The binder covers a patch of strands and neighbouring loops on a virulence factor from Francisella tularensis, a surface that mixes aliphatic and aromatic side chains with polar and charged ones.

Target sequence: GSHMETKGVYLPKYSAELPPTDPSQVRVYNLQYQSDTQGNIGQVRTSTHVSNEKDFQKLCDKNLKEAIKLAAQHGAHEIKYICLYPEGQINELSSVQLRGYAFRD

Starting binder, a 94-residue minibinder: MNLTPEQRAWAEKKLKKLVKRLKKKVDPKLHKYVDEMADAVMASAEVFDLLKRFKKVQKKFEKDFGKSGDKKKQKQFDRIIASFINLFYRIEDN

Here is the predicted structure of the unmutated complex.
Amino acid sequence: GSHMETKGVYLPKYSAELPPTDPSQVRVYNLQYQSDTQGNIGQVRTSTHVSNEKDFQKLCDKNLKEAIKLAAQHGAHEIKYICLYPEGQINELSSVQLRGYAFRD
Amino acid sequence: MNLTPEQRAWAEKKLKKLVKRLKKKVDPKLHKYVDEMADAVMASAEVFDLLKRFKKVQKKFEKDFGKSGDKKKQKQFDRIIASFINLFYRIEDN
Repeated sequence: GSHMETKGVYLPKYSAELPPTDPSQVRVYNLQYQSDTQGNIGQVRTSTHVSNEKDFQKLCDKNLKEAIKLAAQHGAHEIKYICLYPEGQINELSSVQLRGYAFRD
Repeated sequence: MNLTPEQRAWAEKKLKKLVKRLKKKVDPKLHKYVDEMADAVMASAEVFDLLKRFKKVQKKFEKDFGKSGDKKKQKQFDRIIASFINLFYRIEDN
């Protein structure tokens, strides 16, 4: 079966720590359609590597779940994200990546 | 983007290859959008600037083909956008 492993990092825009928020309450938008920058507190980057998995949406969803958790941990009320898929086709070293931007009200 | 000369040369090489590949795969009537988006990649300081520029290209596409109902061209256009966003992030990461 498939083995999926998601790794993530948060890149803060400011040095100050912010109180965590509830990940279930984080508003989620696709960056391609929502480009407003007001309230940005940092960037989230996640990656999911899966041997033989060809459902890129499933991999994107796994990335997004981790990204929401990281953004909330750092005080976000909102995340704007985009998934980055391998060009054209999957190979055994393929991974799906996510770039997210965390926002605070 | 702030690129070293070496990073810029790498980015321009990758951009040229992507443009050639996309033009082989999409309807010739879409080639002008491929060119416009490629220009935007090198002109943009950050992803939000890139998306703003892509929105202008999207408006041109909608004006040209939005009322035709051509789902194939819409799918190809969406793939062009996604491909250039992907490349933009690869350039930032390199």

The binder's helix 3 lies against the target's Leu31, Ser35 and Thr37 in a loop and Tyr101 on a strand. Helix 4 runs from the target's Gln32 past its Ile82 and Leu84 to its Arg45, Glu87 and Arg99. All structures and binding effects here are computed, not measured. Each mutant is compared with the template, the best design so far.

## Mutant 1: K55F

Q: Would K55F likely compromise the binder's hold on the target?

A: Unlikely; the predicted hold stays about the same. Lys55 on helix 3 only grazes the target's Tyr33, and phenylalanine finds no lasting partner. The binder's Arg90 gains a hydrogen bond to the backbone of target Tyr85, without evident benefit. The template is unchanged.

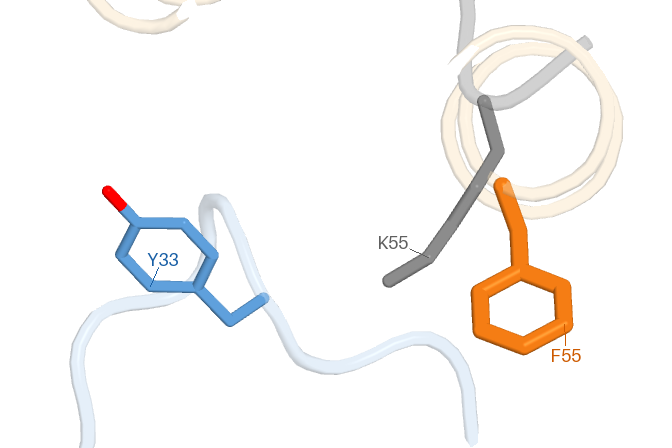
K55F near target Tyr33, with the old side chain gray, the new one orange and the target residue blue. These views use one predicted model apiece and draw its polar contacts as dashes; the text follows the consensus of the predictions, so the two can differ.

## Mutant 2: F48D

Q: Which binds more strongly, F48D or the template?

A: The template is predicted to bind more strongly. Phe48 on helix 3 rests against the target's Leu31, Ser35, Thr37 and Tyr101. Aspartate offers only a hydrogen bond to Thr37, which probably cannot repay the loss of the ring's broad nonpolar contact.

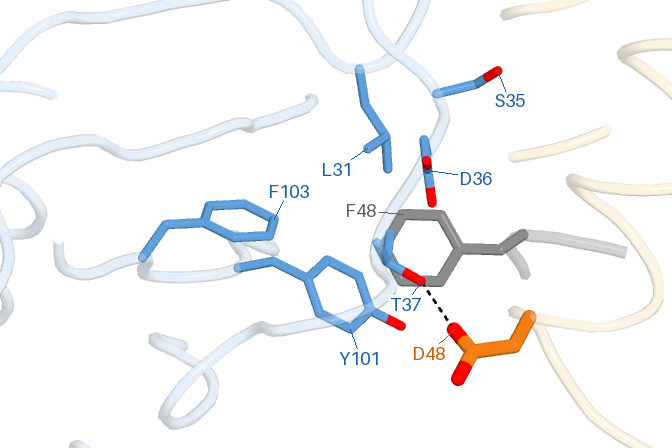
F48D among target Leu31, Ser35, Thr37 and Tyr101.

## Mutant 3: I81H

Q: If the I81H mutant were made, would it lose grip on the target?

A: No, its grip is expected to tighten. Ile81 on helix 4 leans on the target's Gln32. Histidine keeps that contact, hydrogen-bonds to Gln32 and reaches target Tyr33, which the binder's Gln58 now also meets. A compact polar ring may suit this loop better than a branched hydrocarbon. I81H enters the template.

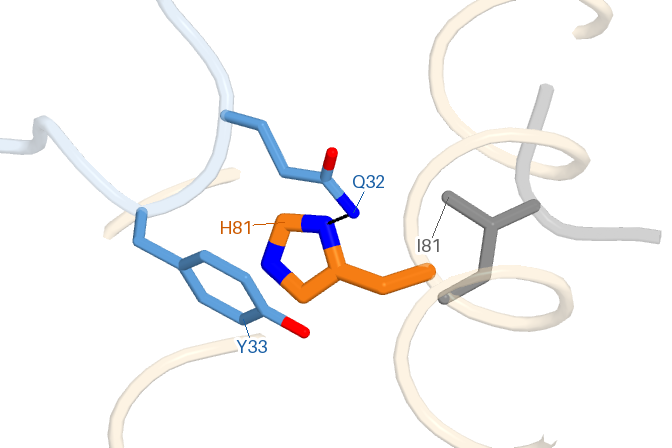
I81H beside target Gln32 and Tyr33.

## Mutant 4: F77A

Q: Is F77A likely to compromise the hold?

A: Yes, the computed hold weakens. Phe77 on helix 4 merely brushes the target's Tyr33, and alanine makes no stable contact. However, the binder's Gln58 leaves Tyr33, and its Asp78 loses hydrogen bonds to target Gln32 and Tyr33. The ring may therefore brace its neighbours. A salt bridge gained between binder Asp93 and target Arg45 does not compensate.

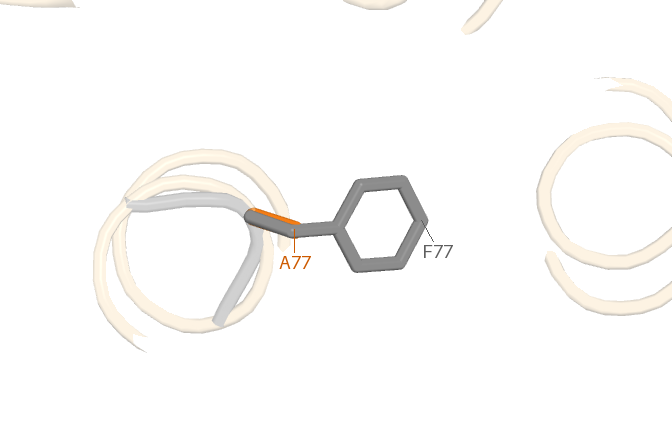
F77A, with the old binder laid onto the new pose and no target residue close enough to draw.

## Mutant 5: A82E

Q: How does A82E rank against the template in binding strength?

A: The mutant appears stronger in the prediction. Alanine and glutamate at this helix 4 position each only skim the target's Gln32, so the contacts do not explain the gain. The template now carries I81H/A82E.

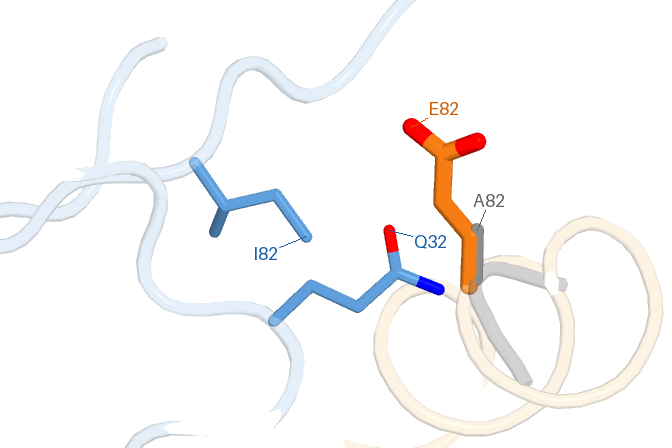
A82E near target Gln32 and Ile82.

## Mutant 6: D78E

Q: Would a binder made with D78E lose grip?

A: Yes, its predicted grip loosens greatly. Asp78 on helix 4 makes a backbone hydrogen bond with the target's Gln32, and lies against and hydrogen-bonds to target Tyr33. Glutamate hardly engages either. Since the charge is unchanged, the extra methylene probably puts the carboxylate out of register.

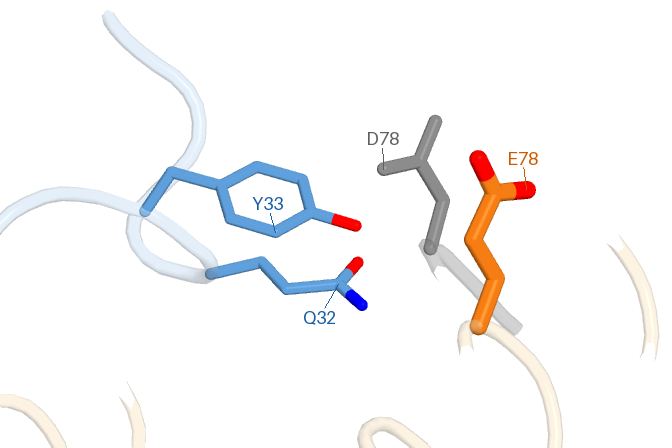
D78E beside target Gln32 and Tyr33.

## Mutant 7: H81A

Q: Would H81A likely weaken the binder's hold?

A: Unlikely; the modelled hold is about the same. Alanine still touches the target's Gln32 and Tyr33 without histidine's hydrogen bond, suggesting that this bond is dispensable. Other shifts may compensate: although binder Asp78 no longer lies against Tyr33, binder Leu51 reaches target Gln34, and binder Asn86 hydrogen-bonds to the backbone of target Cys83 and Tyr85. The template keeps His81.

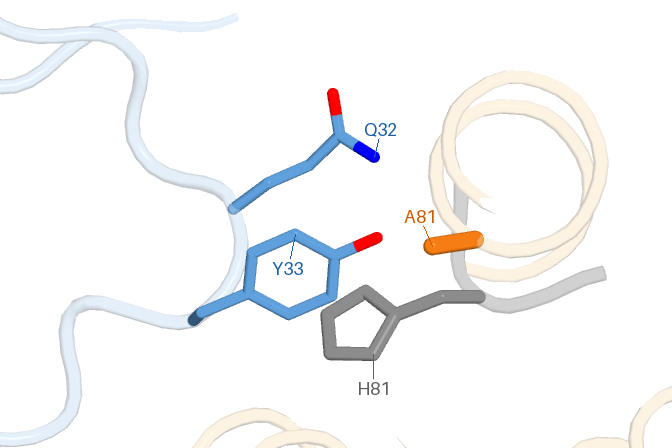
H81A next to target Gln32 and Tyr33.

## Mutant 8: L51D

Q: Between L51D and the template, which binds more strongly?

A: The template, by a wide predicted margin. Leu51 on helix 3 nestles against the target's Leu31 and Ser35. With aspartate, the binder cannot be placed reliably, so its contacts are unknown. Burying a charge against a leucine is a plausible cause.

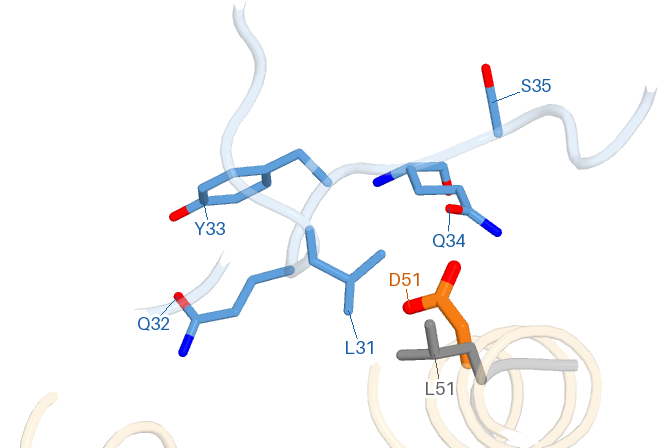
L51D along the target loop from Leu31 to Ser35.

## Mutant 9: H81R

Q: If H81R were made, would the binder lose grip?

A: Yes, its grip is expected to loosen. Arginine keeps the hydrogen bond to target Gln32 and the contact with target Tyr33, but no longer rests on Gln32. The binder's Gln58, Asp78 and Tyr89 also lose contacts with target Tyr33, Gln32 and Tyr101, respectively. The long charged chain may unsettle a site that accepts the smaller histidine and alanine.

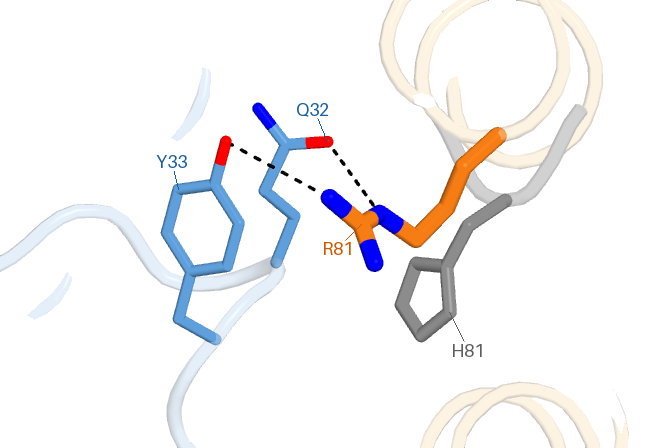
H81R beside target Gln32 and Tyr33.

## Mutant 10: Y89L

Q: Would Y89L likely compromise the hold on the target?

A: Unlikely; the hold is predicted to tighten. Tyr89 on helix 4 touches the target's Leu31, Ile82, Leu84, Arg99 and Tyr101, hydrogen-bonding to the last. Leucine keeps only Leu84 and Arg99, but binder Leu51 gains target Gln34, and binder Asp93 forms a salt bridge with target Arg45. The smaller side chain may let the helices settle better. The template becomes I81H/A82E/Y89L.

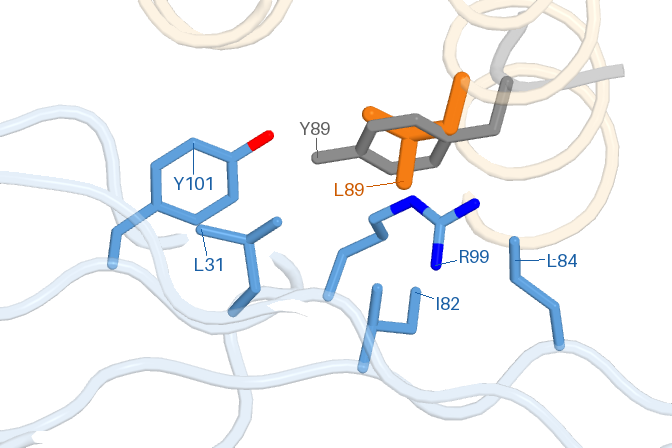
Y89L among target Leu31, Ile82, Leu84, Arg99 and Tyr101.

## Mutant 11: V47F

Q: Which ranks as the stronger binder, V47F or the template?

A: The template is computed to be far stronger. Val47 on helix 3 sits against the target's Tyr101. Phenylalanine also reaches target Leu31, but the binder's Phe48 and Leu51 lose that residue, and Phe48 loses target Ser35 too. The bulky ring seems to crowd out its neighbours.

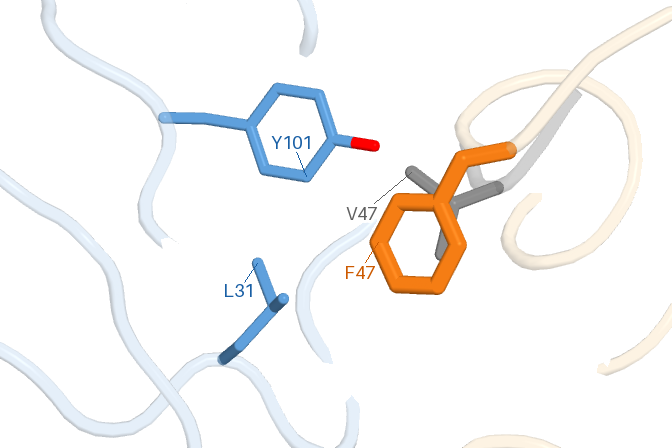
V47F beside target Leu31 and Tyr101.

## Mutant 12: F48R

Q: Would the F48R mutant, if made, lose grip?

A: Yes, its predicted grip loosens sharply. The template's Phe48 contacts target Leu31, Ser35, Thr37, Tyr101 and Phe103, whereas arginine yields no trustworthy bound arrangement. Together with F48D, this suggests that the largely nonpolar site disfavors either charge.

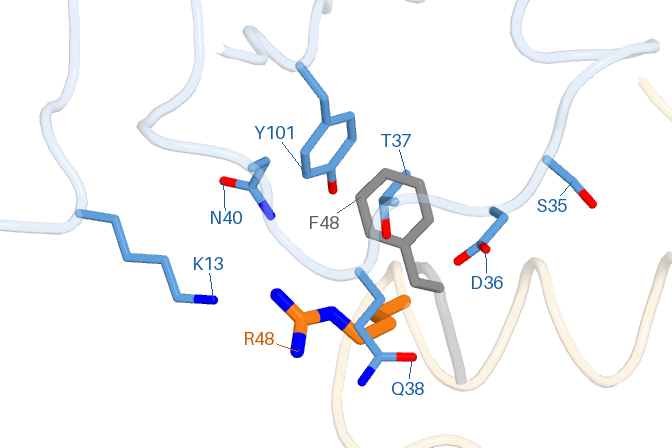
F48R with target residues including Ser35, Asp36, Thr37 and Tyr101.

## Mutant 13: F48L

Q: Is F48L likely to compromise the binder's hold?

A: Yes, the modelled hold weakens. Leucine retains the target's Thr37 and Tyr101 and adds Asn40, but gives up Leu31, Ser35 and Phe103. The binder's Lys52 and Lys55 move onto the target loop, while its Leu51 leaves Ser35 and its His81 loses the hydrogen bond to target Gln32. Hydrophobicity alone apparently cannot replace a broad, flat ring.

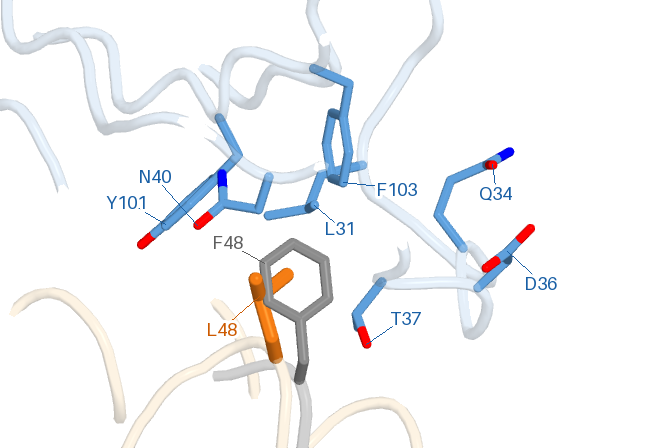
F48L among target Leu31, Thr37, Asn40, Tyr101 and Phe103.

## Mutant 14: D78Y

Q: Ranked side by side, does D78Y or the template bind more strongly?

A: The template has the stronger predicted binding. Tyrosine preserves the backbone hydrogen bond with target Gln32 and still lies against target Tyr33, but loses the hydrogen bond to it. The binder's Gln58 and His81 also leave Tyr33, and its Leu51 leaves target Gln34. As with D78E, aspartate's short reach seems to matter.

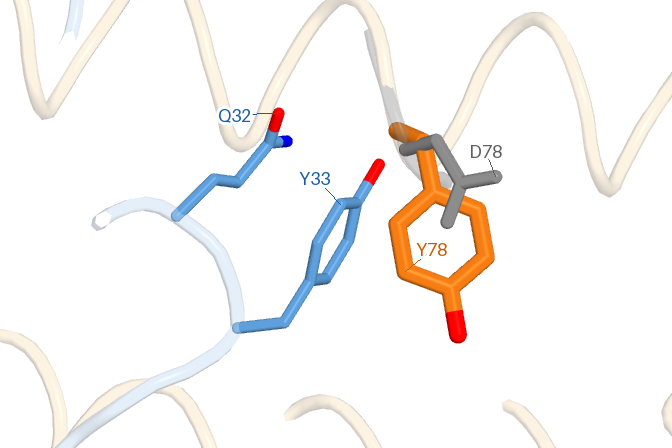
D78Y next to target Gln32 and Tyr33.

## Mutant 15: K55P

Q: If the K55P mutant were made, would it lose grip?

A: Yes, a large loss of grip is predicted. Lys55 only grazes target Ser35, and proline has no lasting contact, yet the binder's Phe48 and Leu51 both lose Ser35, and Phe48 loses target Leu31. Unlike the tolerated phenylalanine, proline lacks a backbone amide hydrogen and probably distorts helix 3.

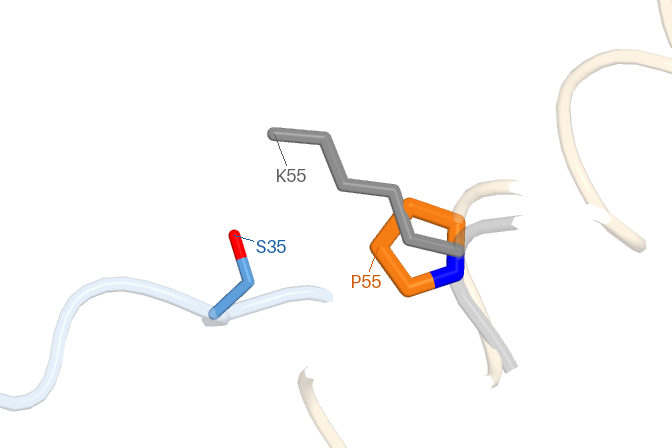
K55P near target Ser35.

## Mutant 16: V47L

Q: Would V47L likely compromise the hold?

A: Yes, the hold is expected to weaken. Leucine keeps valine's contact with target Tyr101 and adds target Leu31, so contacts alone do not explain the loss. The larger setback with phenylalanine suggests that space here is limited.

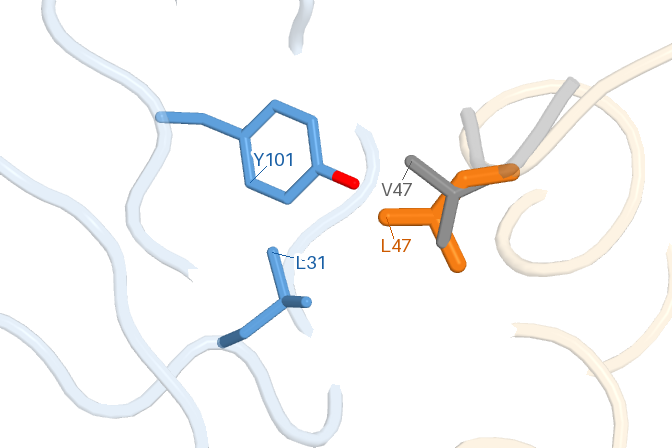
V47L next to target Leu31 and Tyr101.

## Mutant 17: N86Q

Q: Which binds the target more strongly, N86Q or the template?

A: Neither; they look about equivalent in the prediction. Asn86 on helix 4 rests on the target's Leu84. The longer glutamine also reaches target Ile82 and hydrogen-bonds to the backbone of target Cys83, gains perhaps offset by the cost of ordering a more flexible chain. Asn86 stays.

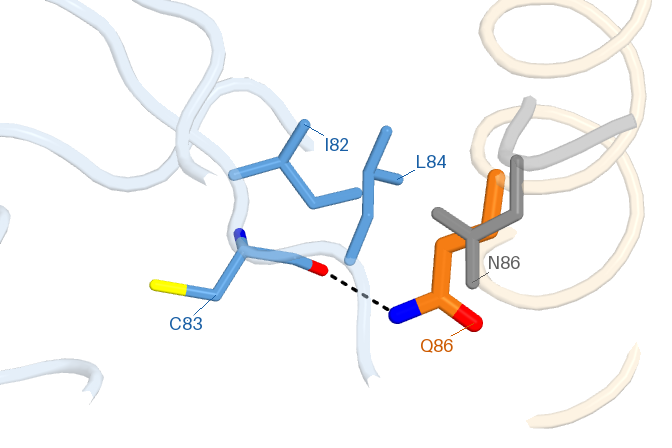
N86Q along target Ile82, Cys83 and Leu84.

## Mutant 18: V47T

Q: Would a binder carrying V47T lose grip?

A: Yes, its computed grip loosens. Threonine, similar to valine in shape, stays against target Tyr101 and adds a hydrogen bond to it. However, binder Phe48 loses target Leu31, and binder His81 its hydrogen bond to target Gln32. The position seems to need nonpolar character as well as small size.

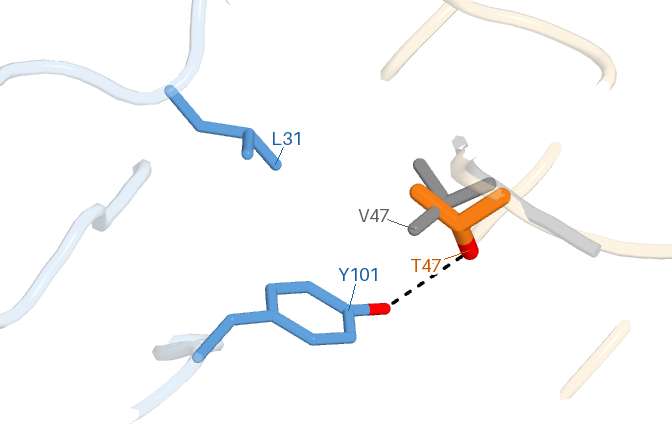
V47T beside target Leu31 and Tyr101.

## Mutant 19: K52L

Q: Would K52L likely compromise the binder's hold?

A: Unlikely; the predicted hold hardly changes. Lys52 on helix 3 skims the target's Ser35 and Thr37, while leucine settles against Ser35. Nonpolar contact with a small polar residue probably adds little. The template keeps Lys52.

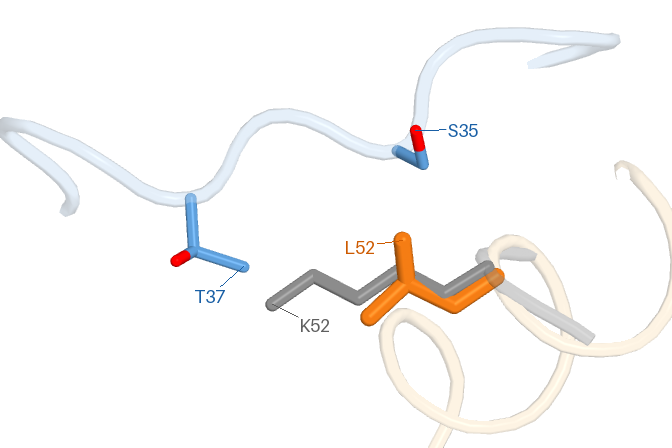
K52L near target Ser35 and Thr37.

## The resulting design

The best design overall is I81H/A82E/Y89L. It is predicted to bind far better than the starting binder, and its interface is modelled with confidence.

Final sequence: MNLTPEQRAWAEKKLKKLVKRLKKKVDPKLHKYVDEMADAVMASAEVFDLLKRFKKVQKKFEKDFGKSGDKKKQKQFDRIHESFINLFLRIEDN

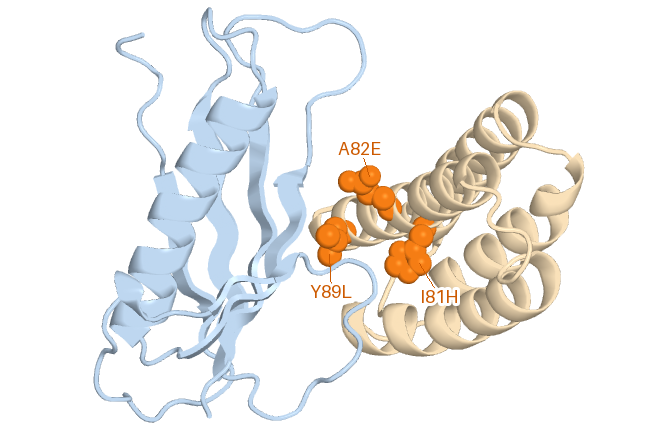
The whole final complex, with the target pale blue, the binder pale orange and the side chains that differ from the start as orange spheres.

## What this target wants

On binder helix 3, the predictions favor a closely fitted nonpolar cluster: small Val47 against target Tyr101, aromatic Phe48 spanning target Leu31, Ser35, Thr37, Tyr101 and Phe103, and Leu51 against target Leu31, Gln34 and Ser35.

Around the target's Gln32 and Tyr33, they favor the binder's short, hydrogen-bonding Asp78, with Phe77 and Gln58 alongside and histidine or alanine at 81. Glutamate is preferred to alanine at binder position 82, for unclear reasons. Further along helix 4, leucine at 89 suits target Leu84 and Arg99 better than tyrosine. The binder's Ile85, Arg90 and Asp93 complete the interface, the last pairing with target Arg45 and Arg99, though no replacement tests them.

The predictions disfavor charge at binder position 48, aspartate at 51, larger or polar side chains at 47, smaller ones at 48 and 77, longer ones at 78, arginine at 81 and proline at 55. Added contacts at 52 and 86 bring no clear predicted gain, so a replacement is best judged by its effect on the whole interface.